# Mutating a helical minibinder against a bacterial MarR family regulator

The starting design was a helical minibinder of 94 residues, modelled against a bacterial transcriptional regulator of the MarR family. Every structure and binding effect described here was computed, not measured.

Target sequence: MRPEDLRFQVLRHLEQKPDMTQRELAATLGISLGRVNYCVQALIERGFVKAANFRNSRNKRAYLYKLTPNGLTEKAALALRFLRRKEQERQALLQEIEALRAELGEASSHEQGEQ

Starting binder: SPVKILFAQVLDLAEYMLSQGSINIKNLKKFIDYVEKNGKGGKAKRIAKKLKIILSKLQTIYKQTYEIDEEAKAVDVDKLARELEAMKKGLNNN

This is the structural model for those sequences.
Amino acid sequence: MRPEDLRFQVLRHLEQKPDMTQRELAATLGISLGRVNYCVQALIERGFVKAANFRNSRNKRAYLYKLTPNGLTEKAALALRFLRRKEQERQALLQEIEALRAELGEASSHEQGEQ
Amino acid sequence: SPVKILFAQVLDLAEYMLSQGSINIKNLKKFIDYVEKNGKGGKAKRIAKKLKIILSKLQTIYKQTYEIDEEAKAVDVDKLARELEAMKKGLNNN
């Protein structure tokens, strides 16, 4: 996973579920807990995310995350880059389909000649 | 030939489904698998294999972007515009 895609997915999930644990986030994203921890700490350090401790009768280390206004703007910028890159990938695949169509047209000419 | 007509139809359908943004490619994959297994000649097998890879990549792109596109439709455009404007003011003041 690209570092910017990791930042985007972390911001996205924390916005949707502010009480999501780092273990849940690591499981959801299919990456190590250490990698999630580093990413979340970097986002807090850059002022994109705030974390507040809250008391839980079962878990003393419960966190509530909130995106800052800069965090929301960063998420939007990352979303736009992600979607733009995926559209470029889609266009490249359309070009591959057109190349296959041309190849199929050549096969048609060959079979006509063999009749 | 029937095989060539069939591949042309699959390619047309794949392009149509891409243009609509709505992808039900399970039937296309089953169809391509059938042609790959029963097709005669190396060219037919090569085209079927390439098309299967392309459709798999398109399905992945659709899955990766669908939820983000739905979230974008729910975004309060006025709020985003205000946040961007506040960021511009912060840059000018700093």
């Amino acid at each position: 996973m690209r570092p910017e895609d990791l930042r985007f997915q972390v911001l996205r999930h924390l916005e949707q579920k502010p009480d999501m644990t780092q273990r849940e986030l690591a499981a959801t994203l299919g990456i190590s807990l250490g990698r999630v921890n580093y990413c979340v700490q970097a986002l807090i350090e850059r002022g994109f995310v705030k974390a507040a401790n809250f008391r839980n009768s079962r878990n003393k280390r419960a966190y509530l995350y909130k995106l800052t206004p800069n965090g929301l703007t960063e998420k939007a910028a990352l979303a736009l880059r992600f979607l733009r890159r995926k559209e470029q990938e889609r266009q490249a695949l359309l070009q591959e389909i057109e190349a296959l169509r041309a190849e199929l047209g050549e096969a048609s000419s060959h079979e006509q000649g063999e009749q | 030939s029937p095989v060539k007509i069939l591949f042309a139809q699959v390619l047309d359908l794949a392009e149509y489904m891409l243009s609509q943004g709505s992808i039900n490619i399970k039937n296309l994959k089953k169809f391509i698998d059938y042609v790959e297994k029963n097709g005669k000649g190396g060219k037919a097998k090569r085209i079927a294999k390439k098309l299967k890879i392309i459709l798999s990549k398109l399905q992945t792109i659709y899955k990766q972007t669908y939820e983000i596109d739905e979230e974008a439709k729910a975004v309060d455009v006025d709020k985003l515009a205000r946040e961007l404007e506040a960021m511009k003011k912060g840059l000018n003041n700093n």

The binder's second helix lay along the target's helical surface. Its Ile47, Leu51, Ile54 and Leu58 covered a hydrophobic strip formed by target Leu93, Ile97, Leu100 and Leu104. Farther along, binder Ile68 met target Phe8, Phe82 and Leu83, while binder Glu67 and Glu71 made salt bridges with target Arg12. The first helix ran alongside, touching the target between Arg90 and Leu104. This design served as the current lead at the outset.

## Round 1

For the variant combining lysine 43 to tyrosine and leucine 58 to alanine, predicted affinity was far lower than for the current lead, and it was dropped. Binder Lys43 had hydrogen-bonded to the backbone of target Glu103, and binder Leu58 had rested against target Leu93. The variant could not be placed reliably, so losing either interaction might have been responsible.

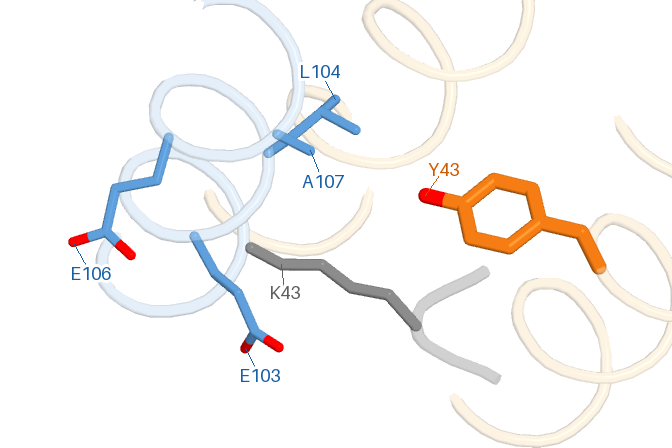
Lysine 43 to tyrosine, overlaid on the earlier pose, with the old side chain gray, the new one orange and target Glu103, Leu104, Glu106 and Ala107 blue. In every panel, a dashed line is a polar contact in that particular model; the description keeps to bonds found in a majority of the models.

## Round 2

The predicted outcome of leucine 18 to phenylalanine with glutamate 67 to phenylalanine was no real change in binding, so the current lead stayed. Binder Leu18 had contacted target Arg90 and Leu94, whereas phenylalanine only grazed the arginine. Binder position 67 traded its salt bridge for packing against target Phe8 and Arg12. Gains and losses may have cancelled.

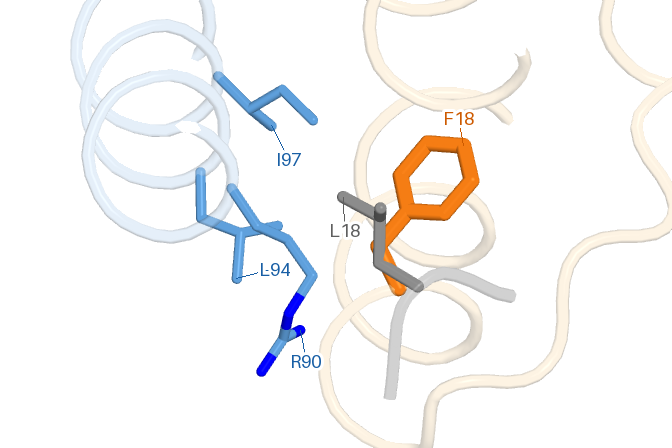
Leucine 18 to phenylalanine, beside target Arg90, Leu94 and Ile97.

## Round 3

In this binder, phenylalanine 7 to leucine with glutamate 15 to arginine greatly boosted predicted binding, and the variant became the current lead. Binder position 7 kept its contact with target Leu104. Binder Glu15 had paired with target Arg101 but sat near the like-charged target Glu98, with which arginine now formed a salt bridge. Relieving that repulsion may have helped, as may a better fit of leucine, but the pair did not separate these effects.

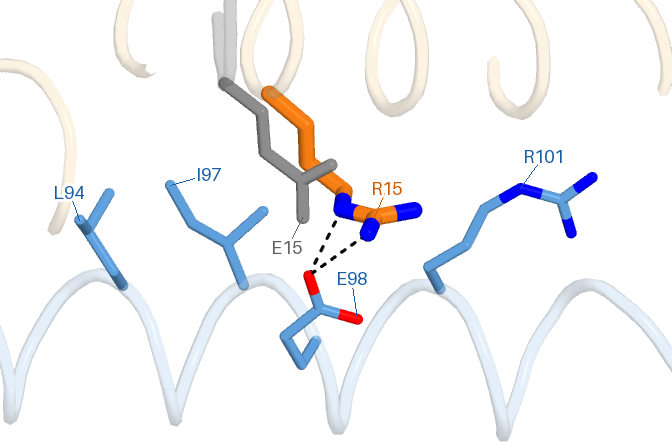
Glutamate 15 to arginine, with target Leu94, Ile97, Glu98 and Arg101.

## Round 4

Modelling suggested that, upon mutating arginine 15 to aspartate, the binder retained its affinity, and arginine stayed. Binder Asp15 gave up the bridge to target Glu98 and paired with target Arg101 instead, despite the nearby negative charge. With both charges on offer, this site apparently accepted either, so the bridge to target Glu98 seemed an incomplete explanation for the previous gain.

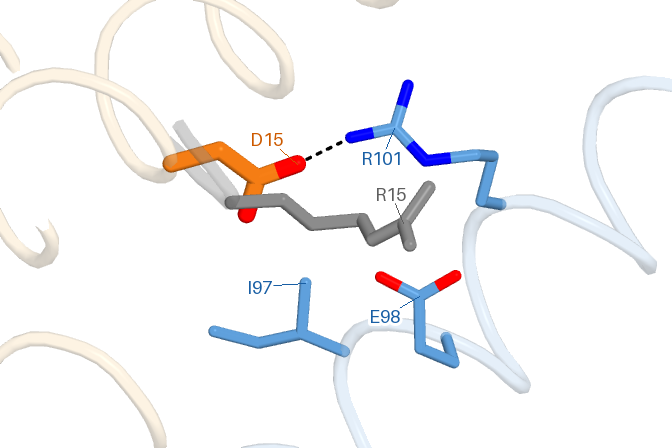
Arginine 15 to aspartate, with target Ile97, Glu98 and Arg101.

## Round 5

With isoleucine 61 to tyrosine and methionine 87 to threonine, computed affinity was lower than the current lead's, and neither was kept. Binder Ile61 had lain against target Lys86, Glu89 and Arg90, charged residues whose carbon-rich stems offer nonpolar surface. Tyrosine contacted only the lysine. In the binder's third helix, the shorter Thr87 lost methionine's contact with target Thr73. Either loss of packing could have mattered.

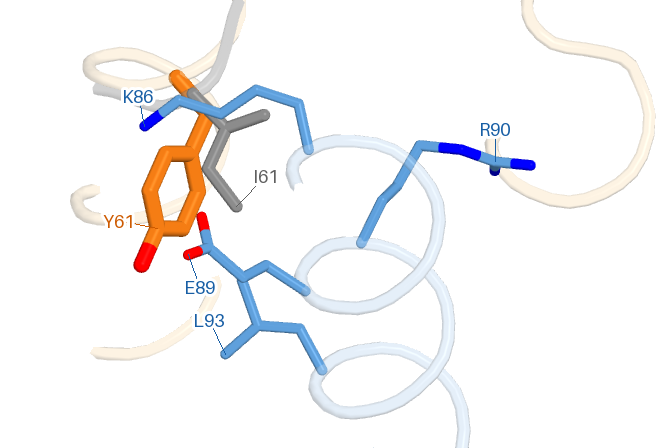
Isoleucine 61 to tyrosine, among target Lys86, Glu89, Arg90 and Leu93.

## Round 6

Alanine 8 to serine with glutamine 9 to lysine brought no real change in predicted binding and was not adopted. Binder Ala8 had brushed target Arg101 and Leu104, and serine brushed only the leucine. Neither side chain at binder position 9 engaged the target consistently, so there was probably little to lose in this pose.

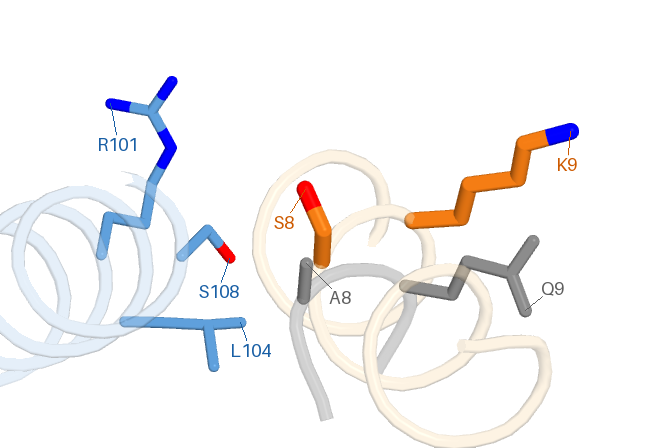
Alanine 8 to serine and glutamine 9 to lysine, with target Arg101, Leu104 and Ser108.

## Round 7

Isoleucine 47 to lysine with isoleucine 54 to asparagine sharply reduced predicted binding, and both were discarded. Binder Ile47 had nestled against target Leu100, Glu103 and Leu104, and binder Ile54 against target Leu93, Glu96 and Ile97. No dependable pose emerged. Burying charged or polar groups costs them their contact with water, a price this hydrophobic strip probably could not repay.

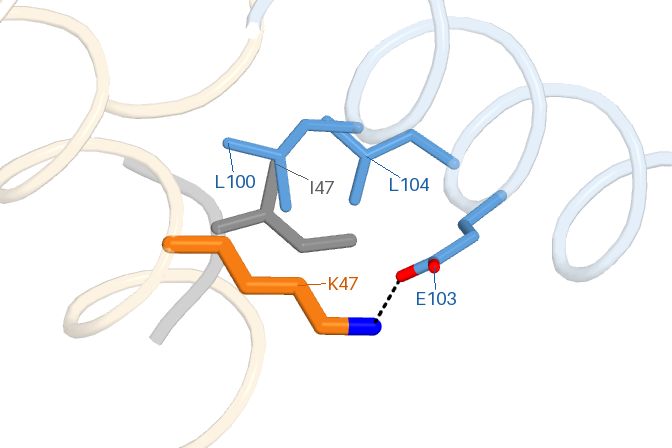
Isoleucine 47 to lysine, with target Leu100, Glu103 and Leu104.

## Round 8

Modelling indicated that, with leucine 55 to phenylalanine and isoleucine 68 to glutamate, the binder lost much of its affinity, so the current lead stood. Binder Leu55 had only skimmed target Ile97, but binder Ile68 had sat among target Phe8, Phe82 and Leu83. The variant's placement was uncertain. A charge in that oily patch was a plausible cause, though crowding by the new phenylalanine remained possible.

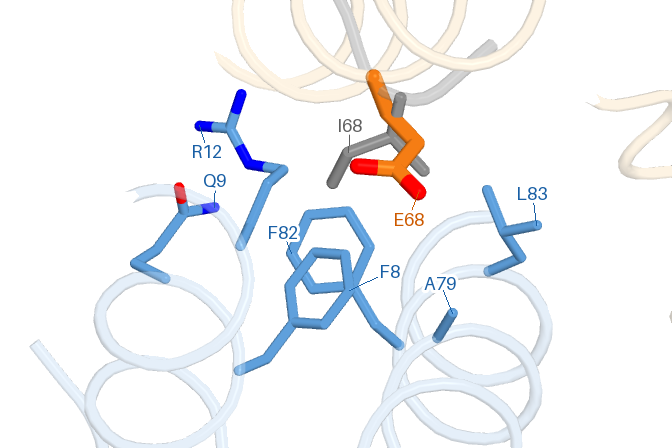
Isoleucine 68 to glutamate, with target Phe8, Arg12, Phe82 and Leu83.

## Round 9

For glutamate 67 to tryptophan, predicted affinity was lower than for the current lead, and glutamate stayed. The ring lay against target Phe8 and Arg12 in place of the salt bridge. Elsewhere, binder Ile61 lost target Lys86 while binder Ile54 gained target Leu100. Phenylalanine had removed the same bridge in round 2 without a net penalty, so tryptophan's greater bulk may have mattered, although that earlier variant carried another mutation.

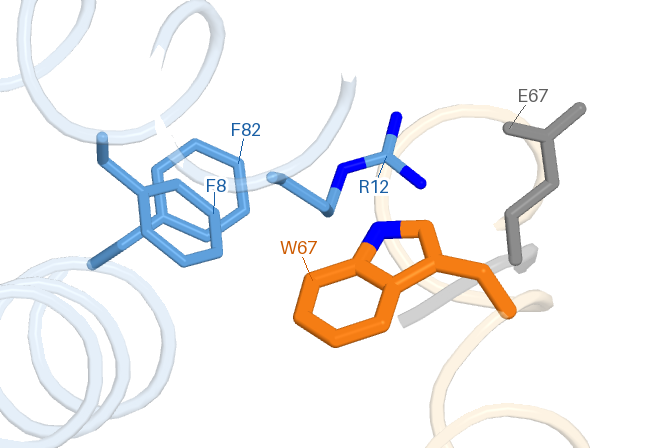
Glutamate 67 to tryptophan, beside target Phe8, Arg12 and Phe82.

## Round 10

The computed outcome of isoleucine 61 to tyrosine with leucine 84 to phenylalanine was a large loss of binding, and the pair was rejected. Binder Ile61 had spanned target Lys86, Glu89 and Arg90, while binder Leu84 had scarcely reached target Thr73. The variant gave no trustworthy pose. Tyrosine had now featured in two setbacks, suggesting a poor fit, though it was never tested alone.

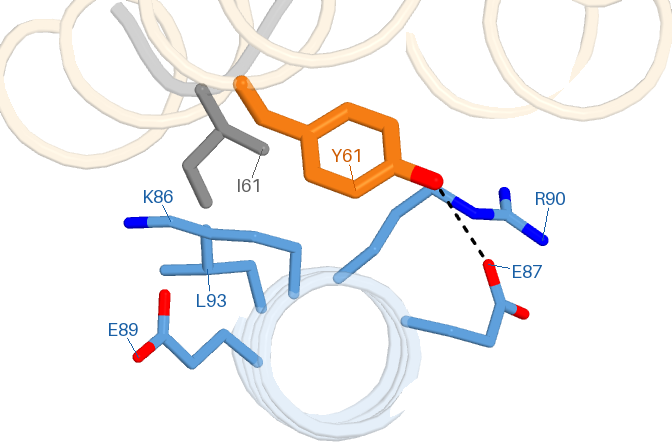
Isoleucine 61 to tyrosine, with target Lys86, Glu87, Glu89 and Arg90.

## Round 11

Arginine 15 to glutamate with glutamate 71 to aspartate strongly reduced predicted binding, and neither was retained. Binder Glu15 faced the like charge of target Glu98 without the compensating bridge that aspartate had found in round 4. The shorter binder Asp71 lost the salt bridge to target Arg12 and the hydrogen bond to target Gln16. Both changes could have contributed.

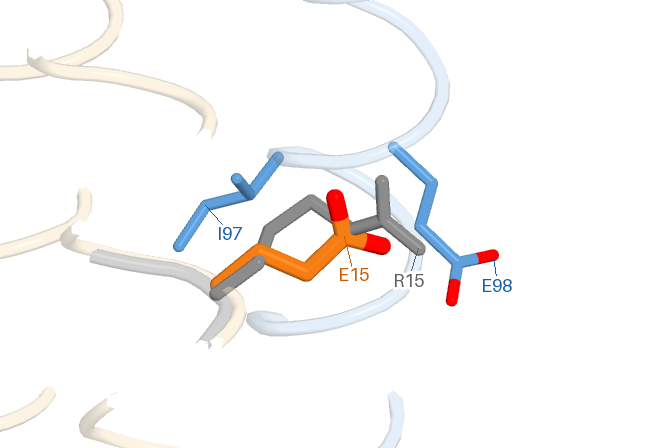
Arginine 15 to glutamate, beside target Ile97 and Glu98.

## Round 12

Modelling suggested that, upon mutating isoleucine 68 to asparagine, the binder lost a great deal of affinity, so isoleucine stayed. Asparagine let go of target Phe8, Phe82 and Leu83, the pose moved, and binder Glu71 lost its links to target Arg12 and Gln16. Because this mutation came alone, it pointed to binder position 68 as a hydrophobic anchor.

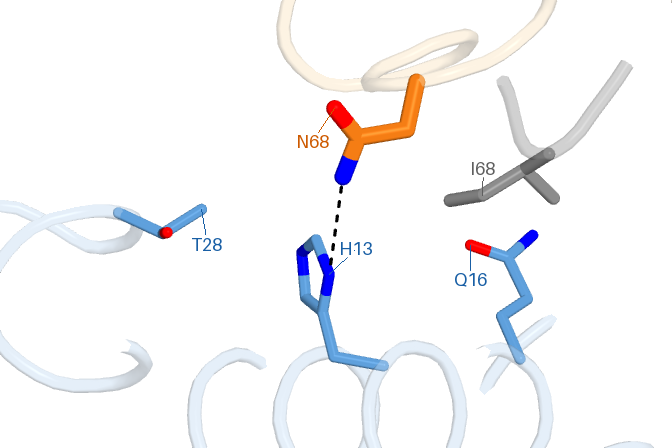
Isoleucine 68 to asparagine, with the old binder overlaid on the new pose and target His13, Gln16 and Thr28 drawn.

## Round 13

With leucine 51 to isoleucine and leucine 84 to phenylalanine, predicted affinity fell far below the current lead's, and the variant was dropped. Binder position 51 lost its packing with target Ile97 and only grazed target Leu100, while binder Phe84 made fuller contact with target Thr73. Isoleucine branches closer to the backbone and may have fitted poorly, but the phenylalanine, shared with round 10, was also suspect.

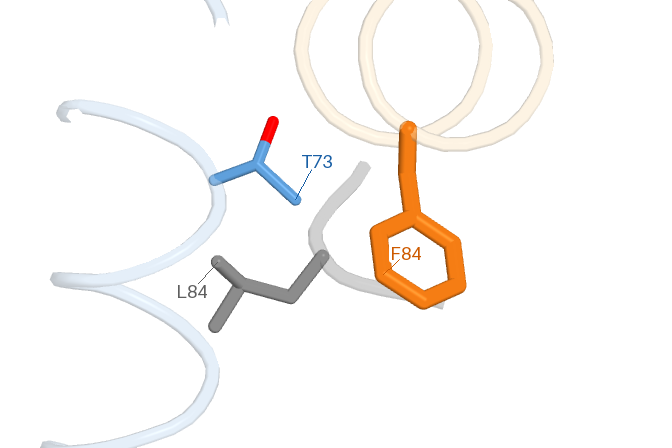
Leucine 84 to phenylalanine near target Thr73, with the old binder overlaid on the new pose.

## Round 14

The outcome of leucine 58 to valine was essentially unchanged predicted binding, and leucine stayed. Valine lost target Arg90 but still covered target Leu93, which was apparently enough. Binder Arg15 also exchanged its bridge to target Glu98 for contact with target Leu94, again suggesting that the bridge was dispensable.

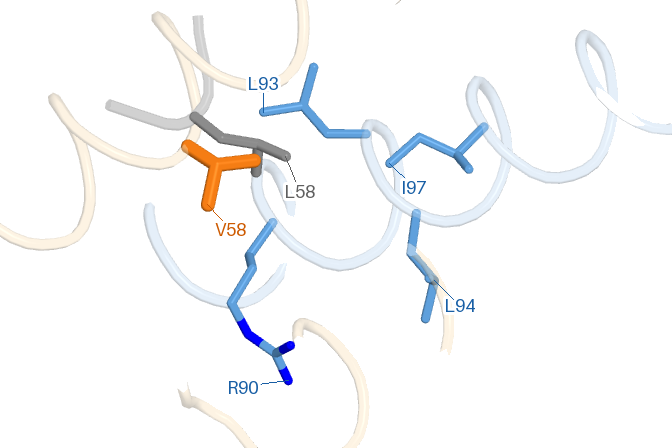
Leucine 58 to valine, with target Arg90, Leu93, Leu94 and Ile97.

## Round 15

In this binder, aspartate 12 to glutamine did not appreciably alter predicted binding and was not carried forward. Binder Asp12 had formed a salt bridge with target Arg101, which glutamine hardly reached. The bridge may have been worth little, as is common where water competes for both charges.

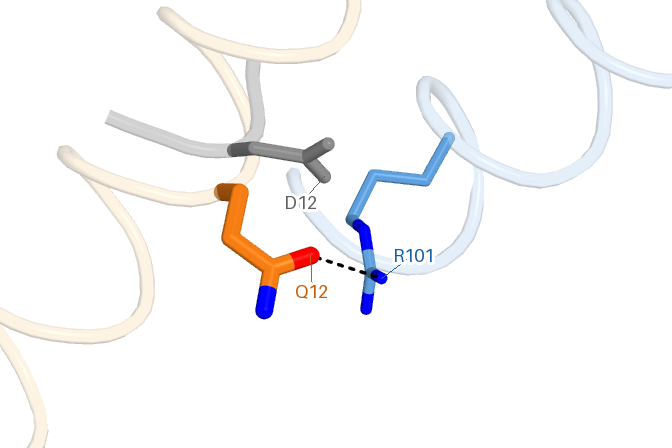
Aspartate 12 to glutamine, beside target Arg101.

## Round 16

Modelling indicated that, with lysine 43 to histidine and isoleucine 68 to tryptophan, the binder lost affinity, leaving the current lead in place. Binder His43 kept target Ala107 but lost target Glu103. Binder Trp68 held target Phe8 and Leu83 while exchanging target Phe82 for Ala79, and binder Glu71 lost its hydrogen bond to target Gln16. The ring may have suited the patch in chemistry but not in shape, though histidine could have shared the blame.

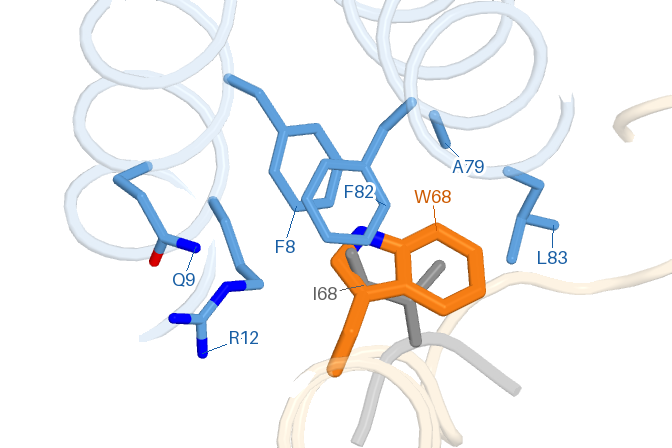
Isoleucine 68 to tryptophan, among target Phe8, Ala79, Phe82 and Leu83.

## Round 17

For lysine 4 to glutamine, computed affinity was similar to the current lead's, and lysine stayed. Glutamine preserved the contact with target Leu104 and added a hydrogen bond to target Glu111. That partner lay near the chain's end, where flexibility may have limited the bond's value.

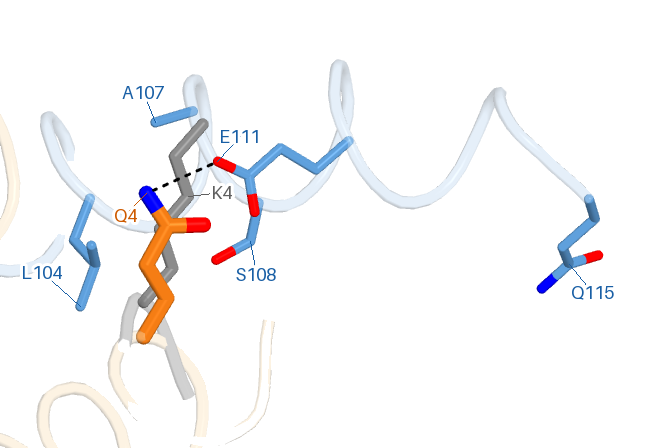
Lysine 4 to glutamine, with target Leu104, Ala107, Ser108 and Glu111.

## Round 18

The predicted outcome of glycine 21 to leucine was a large gain in binding, making this variant the current lead. Binder Gly21 had made no lasting contact, whereas leucine leaned on target Arg90. The pose also changed: binder Val3 reached target Thr73, and binder Leu6 met target Ala76 and Ala77. Meanwhile, binder Leu7 left target Leu104, and binder Leu11 left target Leu100 and Arg101. Leucine adds nonpolar surface and favors helices more than glycine does, so the gain may have reflected a rearranged first helix as well as the new contact.

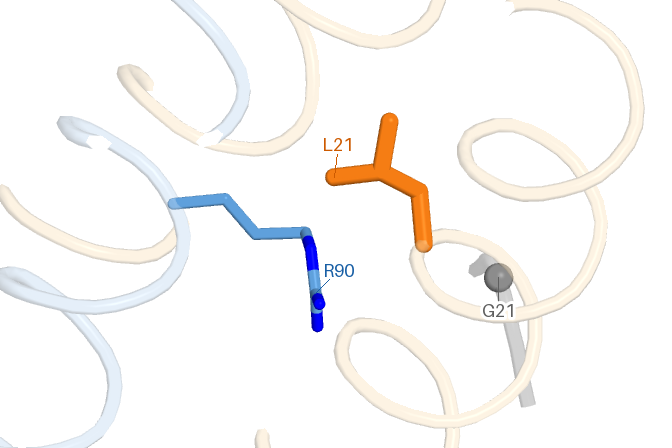
Glycine 21 to leucine, beside target Arg90.

## The final design and what the predictions favored

The best design carried phenylalanine 7 to leucine, glutamate 15 to arginine and glycine 21 to leucine. It was predicted to bind far better than the start, with a confidently modelled interface.

Final binder: SPVKILLAQVLDLARYMLSQLSINIKNLKKFIDYVEKNGKGGKAKRIAKKLKIILSKLQTIYKQTYEIDEEAKAVDVDKLARELEAMKKGLNNN

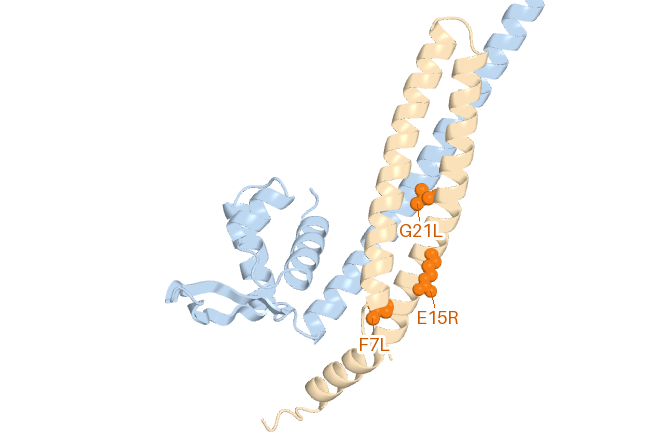
The whole final complex, with the target pale blue, the binder pale orange and side chains that differ from the start as orange spheres.

The predictions favored an aliphatic face on the binder's second helix. Its Ile47, Leu51, Ile54 and Leu58 covered the target's strip from Leu93 to Leu104, with valine tolerated at binder position 58, and its Ile61 lay against target Lys86 and Glu89. The clearest anchor was binder Ile68 against target Phe8, Phe82 and Leu83, flanked by binder Glu67 and Glu71 pairing with target Arg12.

On the first helix, the predictions favored binder Leu21 against target Arg90. In that pose, binder Leu6, Leu7, Val10, Leu13 and Met17 lined the target from Ala76 to Glu87, binder Leu28 and Phe31 met target Ile97, and the third helix gathered around target Pro69. Binder Arg15 no longer made steady contact.

Polar substitutions at binder positions 4, 8, 9 and 12 made little difference in the earlier pose. The predictions argued against a polar residue at binder position 68 and tryptophan at 67. Less certainly, because those mutations came in pairs, they also disfavored polar residues at binder positions 47 and 54, large rings at 61, 68 and 84, and a shortened acid at 71.